# A minibinder at the surface of an anti-anti-sigma factor

The starting design is an 87-residue helical minibinder that rests its first and third helices against a Streptomyces anti-anti-sigma factor. Nothing here is measured: all structures and effects on binding are predictions.

Target: MSGSEETGKTASTEANREVGRVSGQYEAGGAWVVVAHGDFDAACMGTLARALEEGAATHPRLVLDATAVGFADSTFLNALVQASHAADLRLVAPGPLLRRVLEITGVDQVIGIYPSVDSATAQ

Starting design: MSKRRRKDDDAEDEFLQEFLDFLMKLLRAGQEGDPEKLREIMDEFFEFMENDPDVPPEIKRKYARLFEDEAEEVKEEIKEDEDERDQ

Backbone model:
């Protein structure tokens, strides 16, 4: 039996981890804006994935504000790709790690990246 | 006109998701400066590449090359940190 090993050696300060959530949703400039906050993985992606899916179903332009997103795993990226198939997805202010992953994978060639919600909704 | 998609589309999506999981683990191990974790992730990645027969070999080679390039950069970052500590 390979047990899940509890490792105390990587115990960084728990206060630095914020569970990913949708912290706001609103309409701006004809686009639906979804605001994400915290660290995202498969355990907490359900709410964000649903918000993106519902926004894409009602608006042709969808803005994800990632200013407050810390860590994101592959389920986060998969949700972006899925939303980009259904709507014009624009990504605002991805952090350095997320930006590096987008560049390595080439997703930044498919999804527009903007420095602010104002710039993502002006068009 | 049939909307039937080949299983190839589903296999590529699953492969990409696994690749992204490995890539993110790799980058996180680099930020933590953990060479034992880095080695474990690389071993698991290459086992994953050997065990997934559903994806065209040229796609696998592209993503393997991307992963190896990033792994090498992470190794260099960890080695530089160790060299500074030895000073």
């Amino acid at each position: 039996m390979s047990g899940s090993e509890e490792t105390g050696k990587t115990a960084s300060t728990e206060a630095n981890r914020e569970v990913g959530r949708v912290s706001g949703q609103y309409e701006a400039g004809g686009a639906w804006v979804v605001v994400a906050h915290g660290d995202f993985d498969a355990a907490c992606m359900g709410t964000l994935a649903r918000a993106l899916e519902e926004g894409a179903a009602t608006h042709p332009r969808l803005v994800l504000d990632a200013t407050a997103v810390g860590f994101a795993d592959s389920t986060f990226l998969n949700a972006l790709v899925q939303a980009s198939h259904a709507a014009d997805l624009r990504l605002v202010a991805p952090g350095p790690l997320l930006r590096r992953v987008l560049e390595i994978t080439g997703v930044d060639q498919v999804i527009g990246i903007y420095p602010s919600v104002d710039s993502a909704t002006a068009q | 006109m049939s909307k039937r998609r080949r299983k190839d589309d589903d296999a590529e999506d699953e492969f990409l998701q696994e690749f992204l999981d490995f890539l993110m683990k790799l980058l996180r191990a680099g930020q933590e400066g953990d060479p034992e974790k880095l080695r474990e992730i690389m071993d698991e990645f290459f086992e994953f590449m050997e065990n997934d027969p559903d994806v065209p070999p040229e796609i696998k080679r592209k993503y393997a090359r991307l992963f190896e390039d990033e792994a090498e950069e992470v190794k260099e970052e960890i080695k530089e940190d160790e060299d500074e500590r030895d000073q």

Along binder helix 1, Leu20, Leu23, Met24 and Leu27 cover a largely nonpolar patch that includes target Leu77, Leu97, Val101 and Ile104. Binder Asp21 hydrogen-bonds to target Ser74, and binder Arg28 lies against target Phe71. From helix 3, Glu70 and Glu73 form salt bridges with target Arg100. Every change is made in the binder, on the best design so far.

## The central face of helix 1

The first step changes leucine 20 to proline, aspartate 21 to glutamine, leucine 27 to lysine and arginine 28 to histidine. The prediction is a possible loss of affinity, so the starting design stays. The variant cannot be placed reliably on the target. Proline may disturb the helix, and lysine puts charge beside target Leu97, but neither is tested alone.

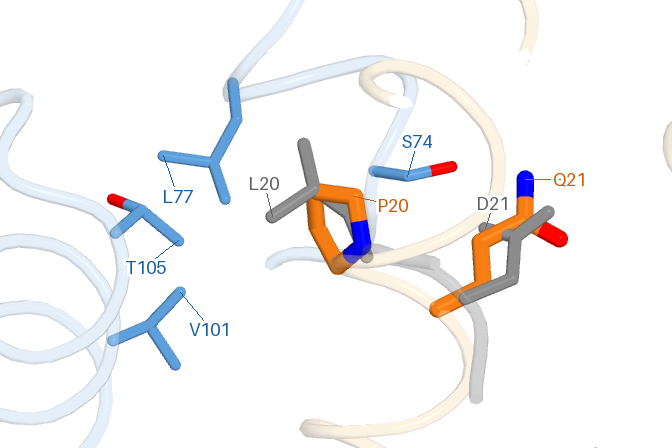
Leucine 20 to proline and aspartate 21 to glutamine, overlaid on the earlier pose near target Ser74 and Leu77, with old side chains gray, new ones orange and target residues blue. In every panel, a dashed line is a polar contact in that particular model; only those that persist from model to model count as bonds in the text.

Changing glutamine 17 to leucine, leucine 20 to valine and glutamine 31 to glutamate seems to help predicted binding, and all three are kept. Where Gln17 only grazes target Ser74 and Asn78, Leu17 rests against both and adds a backbone hydrogen bond with Ser74. Val20 gives up target Thr105, and Glu31 loosens from target Leu97. Leu17 is a plausible contributor, though its effect is not isolated.

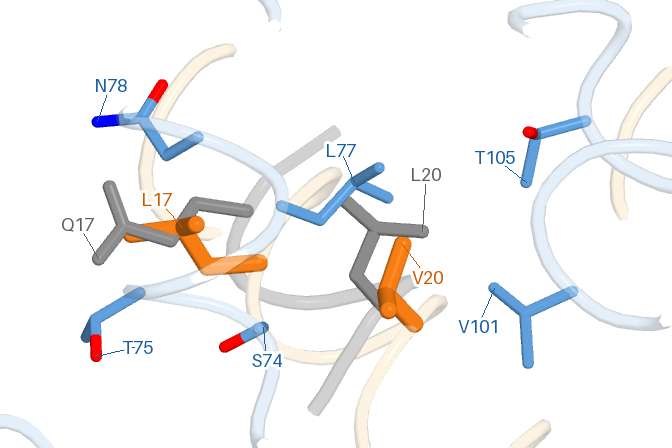
Leucine 20 to valine and glutamine 17 to leucine, beside target Ser74, Leu77 and Asn78.

With leucine 17 to methionine, glutamate 31 to aspartate, leucine 66 to asparagine and glutamate 73 to valine, the design is predicted to perform worse than the best so far. Asn66 gains a hydrogen bond to the backbone of target Ile104. That may not repay the losses: position 17's hydrogen bond, position 73's salt bridge and binder Arg28's contact with target Phe71.

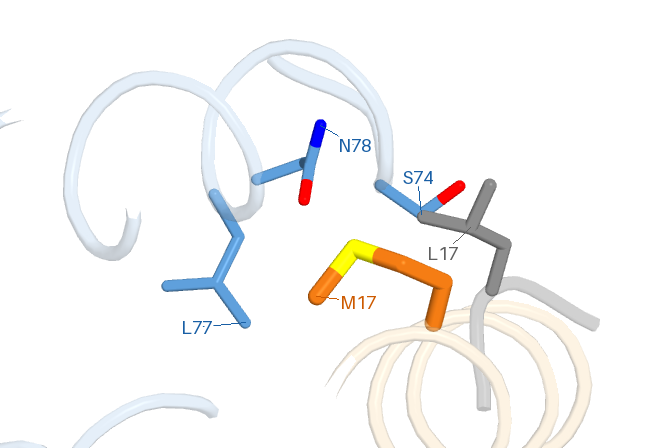
Leucine 17 to methionine, near target Ser74, Leu77 and Asn78.

Arginine 28 to lysine brings a possible drop in computed affinity. The charge is unchanged, but lysine hardly meets target Phe71. Arginine's flat guanidinium group probably suits an aromatic ring better than lysine's small amine does.

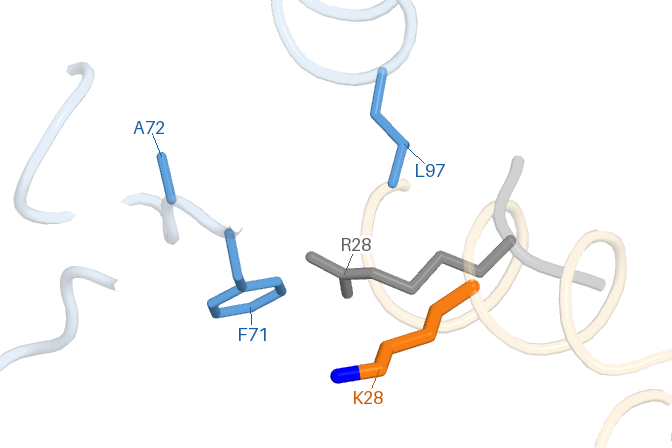
Arginine 28 to lysine, beside target Phe71, Ala72 and Leu97.

Changing leucine 17 to valine, arginine 28 to serine and glutamate 31 to histidine appears to hurt modelled binding. Val17 keeps target Asn78 but loses Ser74, while Ser28 and His31 make no lasting contact. Although binder Leu16 picks up target Thr105, the shorter side chains at 17 and 28 seem to lack the necessary reach.

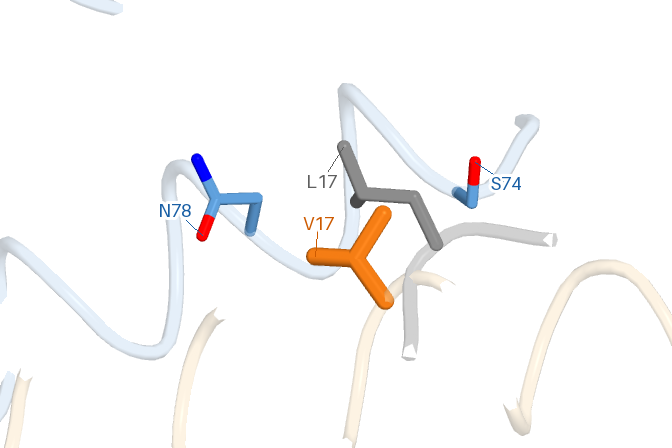
Leucine 17 to valine, with target Ser74 and Asn78.

The form carrying leucine 23 to glutamate, methionine 24 to lysine and glutamate 31 to phenylalanine is predicted to fare far worse than the best design so far. No dependable bound arrangement emerges. Leu23 and Met24 both cover target Val101, and burying charges there would probably cost hydration with little in return.

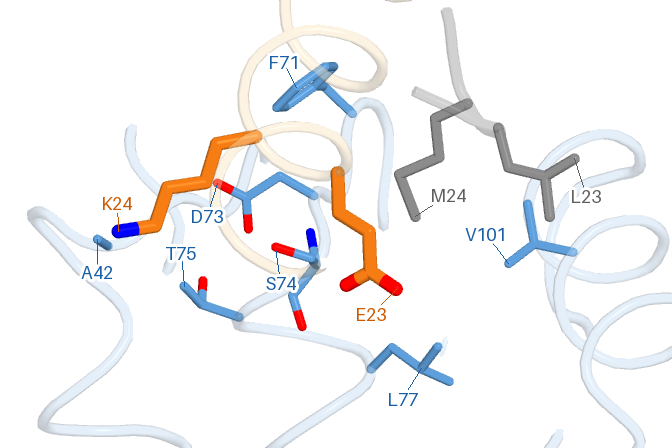
Leucine 23 to glutamate and methionine 24 to lysine, overlaid on the earlier pose near target Asp73, Leu77 and Val101.

For valine 20 to asparagine, the prediction points to a possible affinity loss. Asn20 still touches target Ser74 and Leu77, though binder Met24 slips off target Leu97. Touching is evidently not enough: a polar amide is likely a poorer neighbour for leucine than valine is.

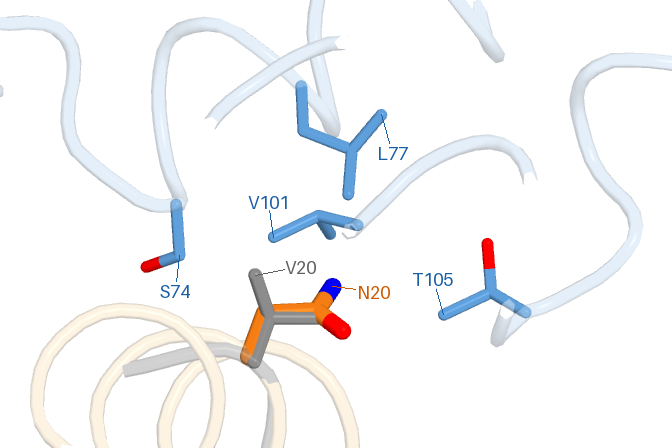
Valine 20 to asparagine, facing target Ser74 and Leu77.

## Helix 1 along target Ser74 and Asn78

Aspartate 13 to tyrosine seems to strengthen predicted binding and is carried forward. Asp13 has no stable partner, whereas Tyr13 hydrogen-bonds to target Asn78 and lies against it and Val81. Tyrosine offers both a broad ring and a hydroxyl, which may suit this mixed polar and nonpolar edge.

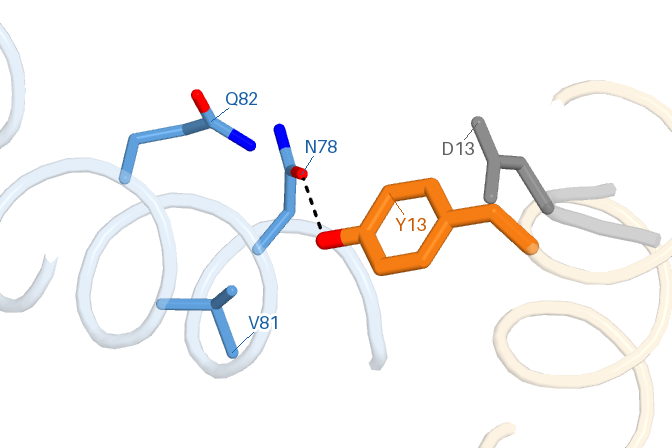
Aspartate 13 to tyrosine, with the old binder overlaid on the new pose near target Asn78, Val81 and Gln82.

With aspartate 21 to asparagine, leucine 23 to lysine, leucine 27 to valine and arginine 85 to alanine, computed binding falls far below that of the best design so far. The variant's placement is uncertain. Charge where Leu23 covers target Val101 and Ile104 is one suspect; altering Asp21, which hydrogen-bonds to both the side chain and backbone of target Ser74, is another.

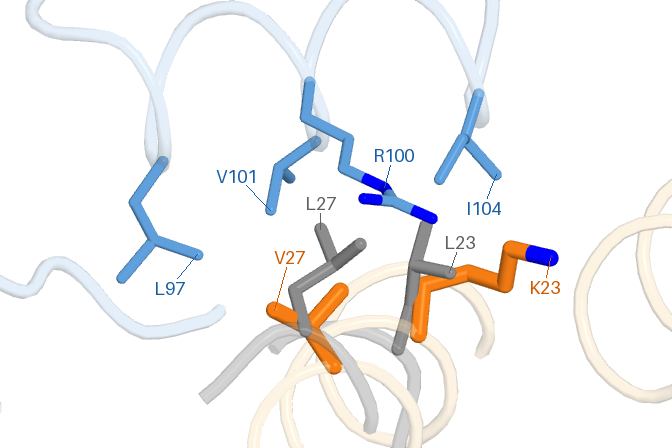
Leucine 27 to valine and leucine 23 to lysine, near target Leu97, Val101 and Ile104.

Leucine 17 to valine with aspartate 21 to arginine signals a possible large loss of predicted affinity. Binder Asp21 sits near target Asp73, so reversing its charge might look attractive, yet no reliable complex results. Both original residues touch target Ser74, and that fit may matter more than relieving repulsion.

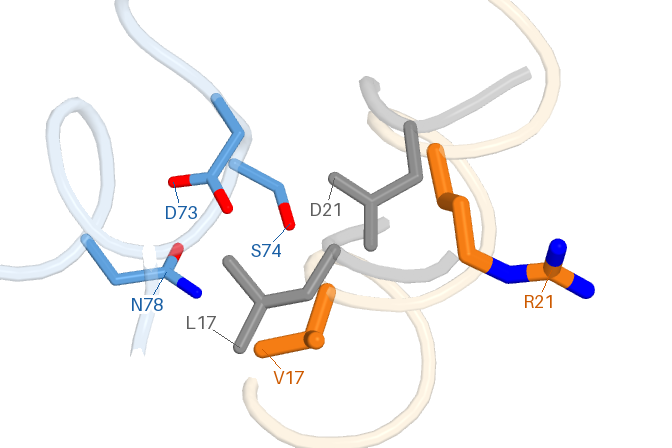
Aspartate 21 to arginine and leucine 17 to valine, near target Asp73, Ser74 and Asn78.

## Around target Arg100

Changing aspartate 21 to methionine, leucine 27 to valine, glutamate 70 to aspartate and glutamate 73 to glutamine appears to harm modelled binding severely. The new contacts cannot be read with confidence. The step alters the hydrogen-bonding partner of target Ser74 along with the residues surrounding target Arg100, so it may weaken both anchors.

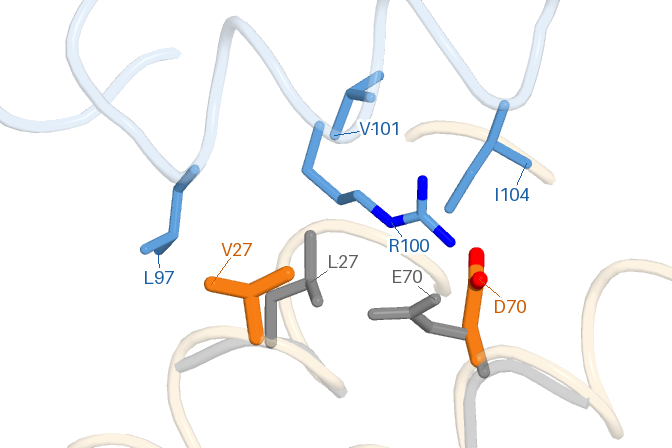
Glutamate 70 to aspartate and leucine 27 to valine, overlaid on the earlier pose near target Leu97, Arg100 and Ile104.

With only glutamate 70 to methionine, the design is expected to bind far worse than the best so far. Met70 retains the contact with target Ile104 but cannot form the salt bridge to target Arg100, which suggests that the charge pair is the valuable part.

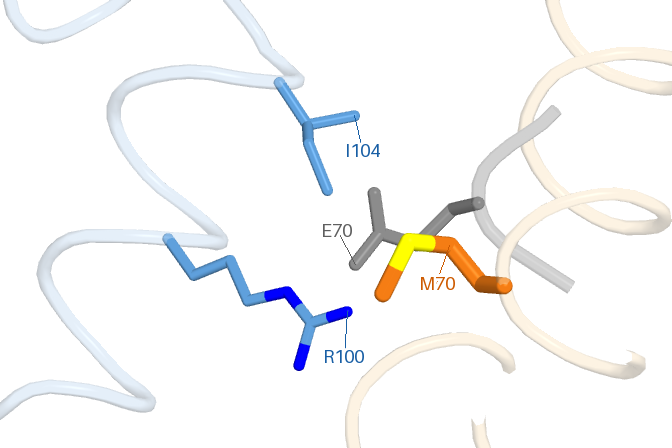
Glutamate 70 to methionine, beside target Arg100 and Ile104.

## The target loop at Phe71

Methionine 24 to isoleucine may leave predicted affinity about unchanged, and is not adopted at this step. Met24 touches target Ala72 and Val101; the branched Ile24 meets target Phe71 and Asp73 instead. The two nonpolar side chains seem to find comparable fits.

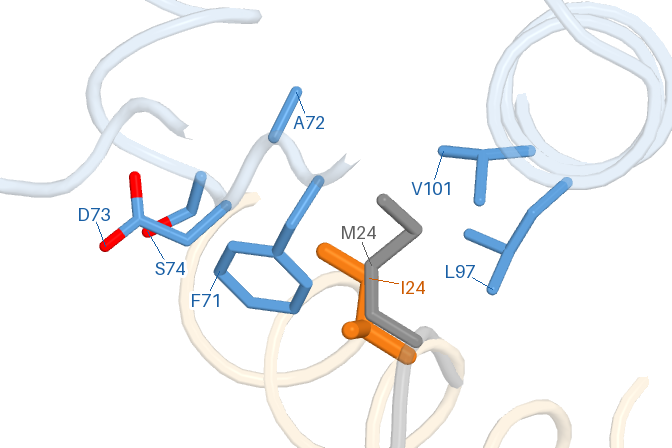
Methionine 24 to isoleucine, among target Phe71, Ala72, Asp73 and Val101.

Pairing methionine 24 to isoleucine with lysine 79 to glutamate seems to help computed binding, and both are kept. Ile24 now reaches target Leu97 as well as Phe71 and Asp73. Glu79 is the only sequence difference from the previous variant, yet this helix 3 position has no steady target partner before or after, so the contacts leave its role unexplained.

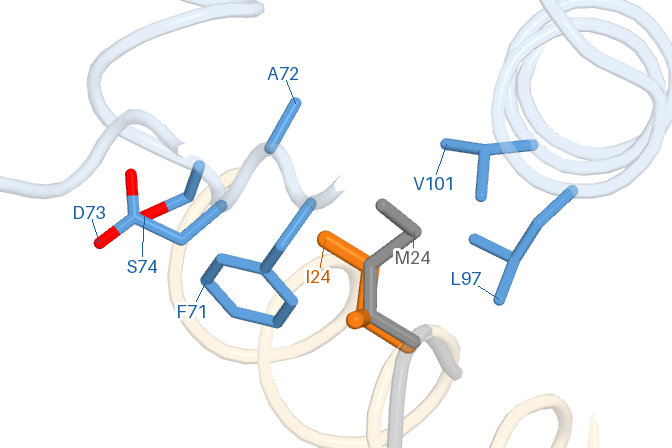
Methionine 24 to isoleucine, near target Phe71, Asp73 and Leu97.

## The rim and outlying positions

The form with methionine 1 to serine, aspartate 10 to alanine and arginine 61 to glutamate is predicted to perform on a par with the best design so far, and is set aside. None of these positions engages the target. Binder Glu73 loses its salt bridge to target Arg100 at no evident cost.

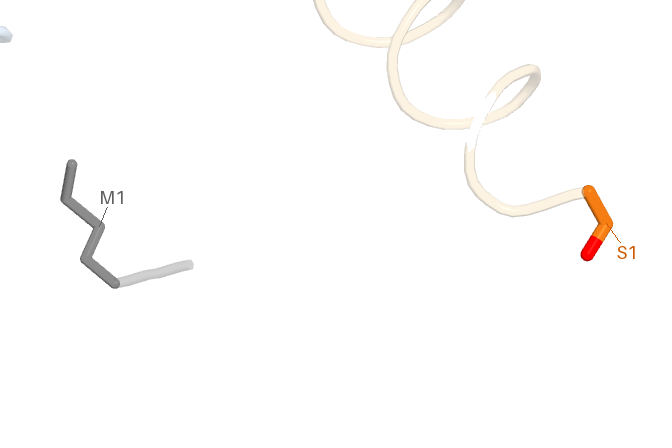
Methionine 1 to serine, with the old binder overlaid on the new pose and no target residue nearby.

Aspartate 9 to glutamine, leucine 16 to phenylalanine, proline 35 to glutamate and lysine 62 to phenylalanine give a possible gain in predicted affinity, and all are retained. Of these, only Phe16 touches the target, adding Leu77 to Leu16's contact with Thr105. Elsewhere, binder Leu66 replaces binder Phe19 against target Ile104, and binder Glu77 pairs with target Arg100. The larger ring may fill the interface better, but the credit cannot be divided.

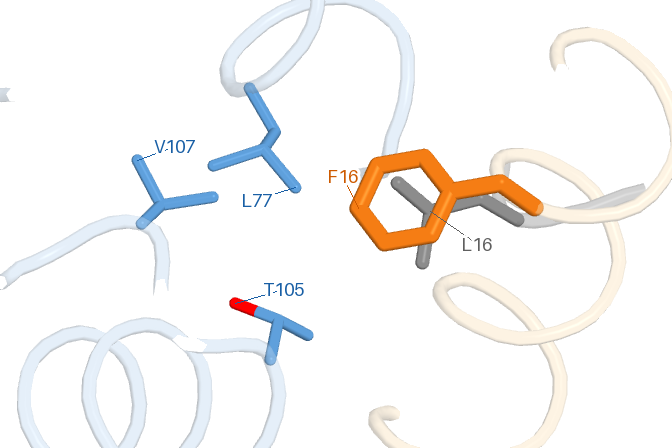
Leucine 16 to phenylalanine, beside target Leu77, Thr105 and Val107.

Changing lysine 7 to glutamate, isoleucine 41 to valine and glutamate 82 to isoleucine seems not to matter for modelled binding, and none is kept. Neither the old nor the new residues stay in touch with the target.

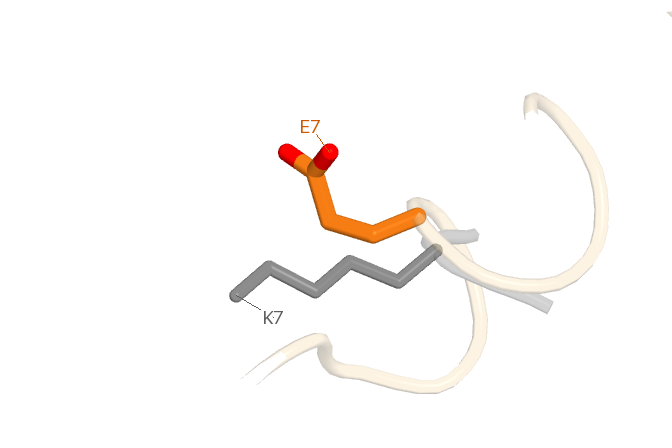
Lysine 7 to glutamate, with no target residue close enough to show.

## The whole interface

The best design overall is predicted to bind far better than the start. It carries Gln9, Tyr13, Phe16, Leu17, Val20, Ile24, Glu31, Glu35, Phe62 and Glu79.

Final design: MSKRRRKDQDAEYEFFLEFVDFLIKLLRAGEEGDEEKLREIMDEFFEFMENDPDVPPEIKRFYARLFEDEAEEVKEEIEEDEDERDQ

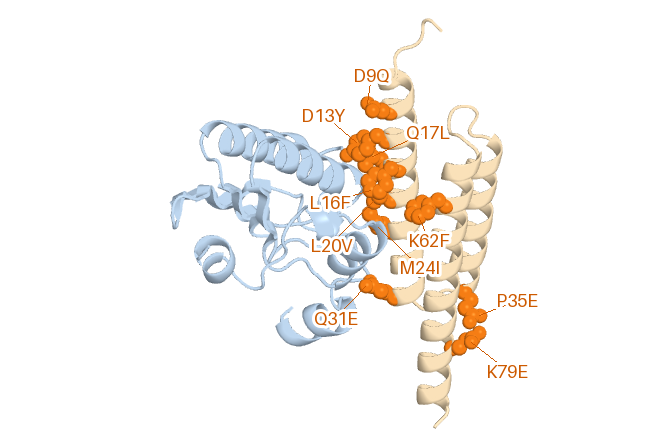
The final complex, with the target pale blue, the binder pale orange and side chains that differ from the start as orange spheres.

The predictions favor a nonpolar stripe on binder helix 1: Phe16 and Val20 against target Leu77, Leu17 against target Ser74 and Asn78, Leu23 over target Val101 and Ile104, isoleucine or methionine at 24 by the Phe71 loop, and Leu27 on target Leu97. Around it, they favor Tyr13 and Asp21 hydrogen-bonding to target Asn78 and Ser74 respectively, and Arg28 against target Phe71. On helix 3, they favor glutamate at 70 for target Arg100, supported by binder Glu73 or, in the final design, Glu77.

Single changes argue against asparagine at 20, lysine at 28 and especially methionine at 70. Less directly, combined changes warn against proline within the stripe, charges at 23, 24 or 27, valine at 17 and replacing Asp21.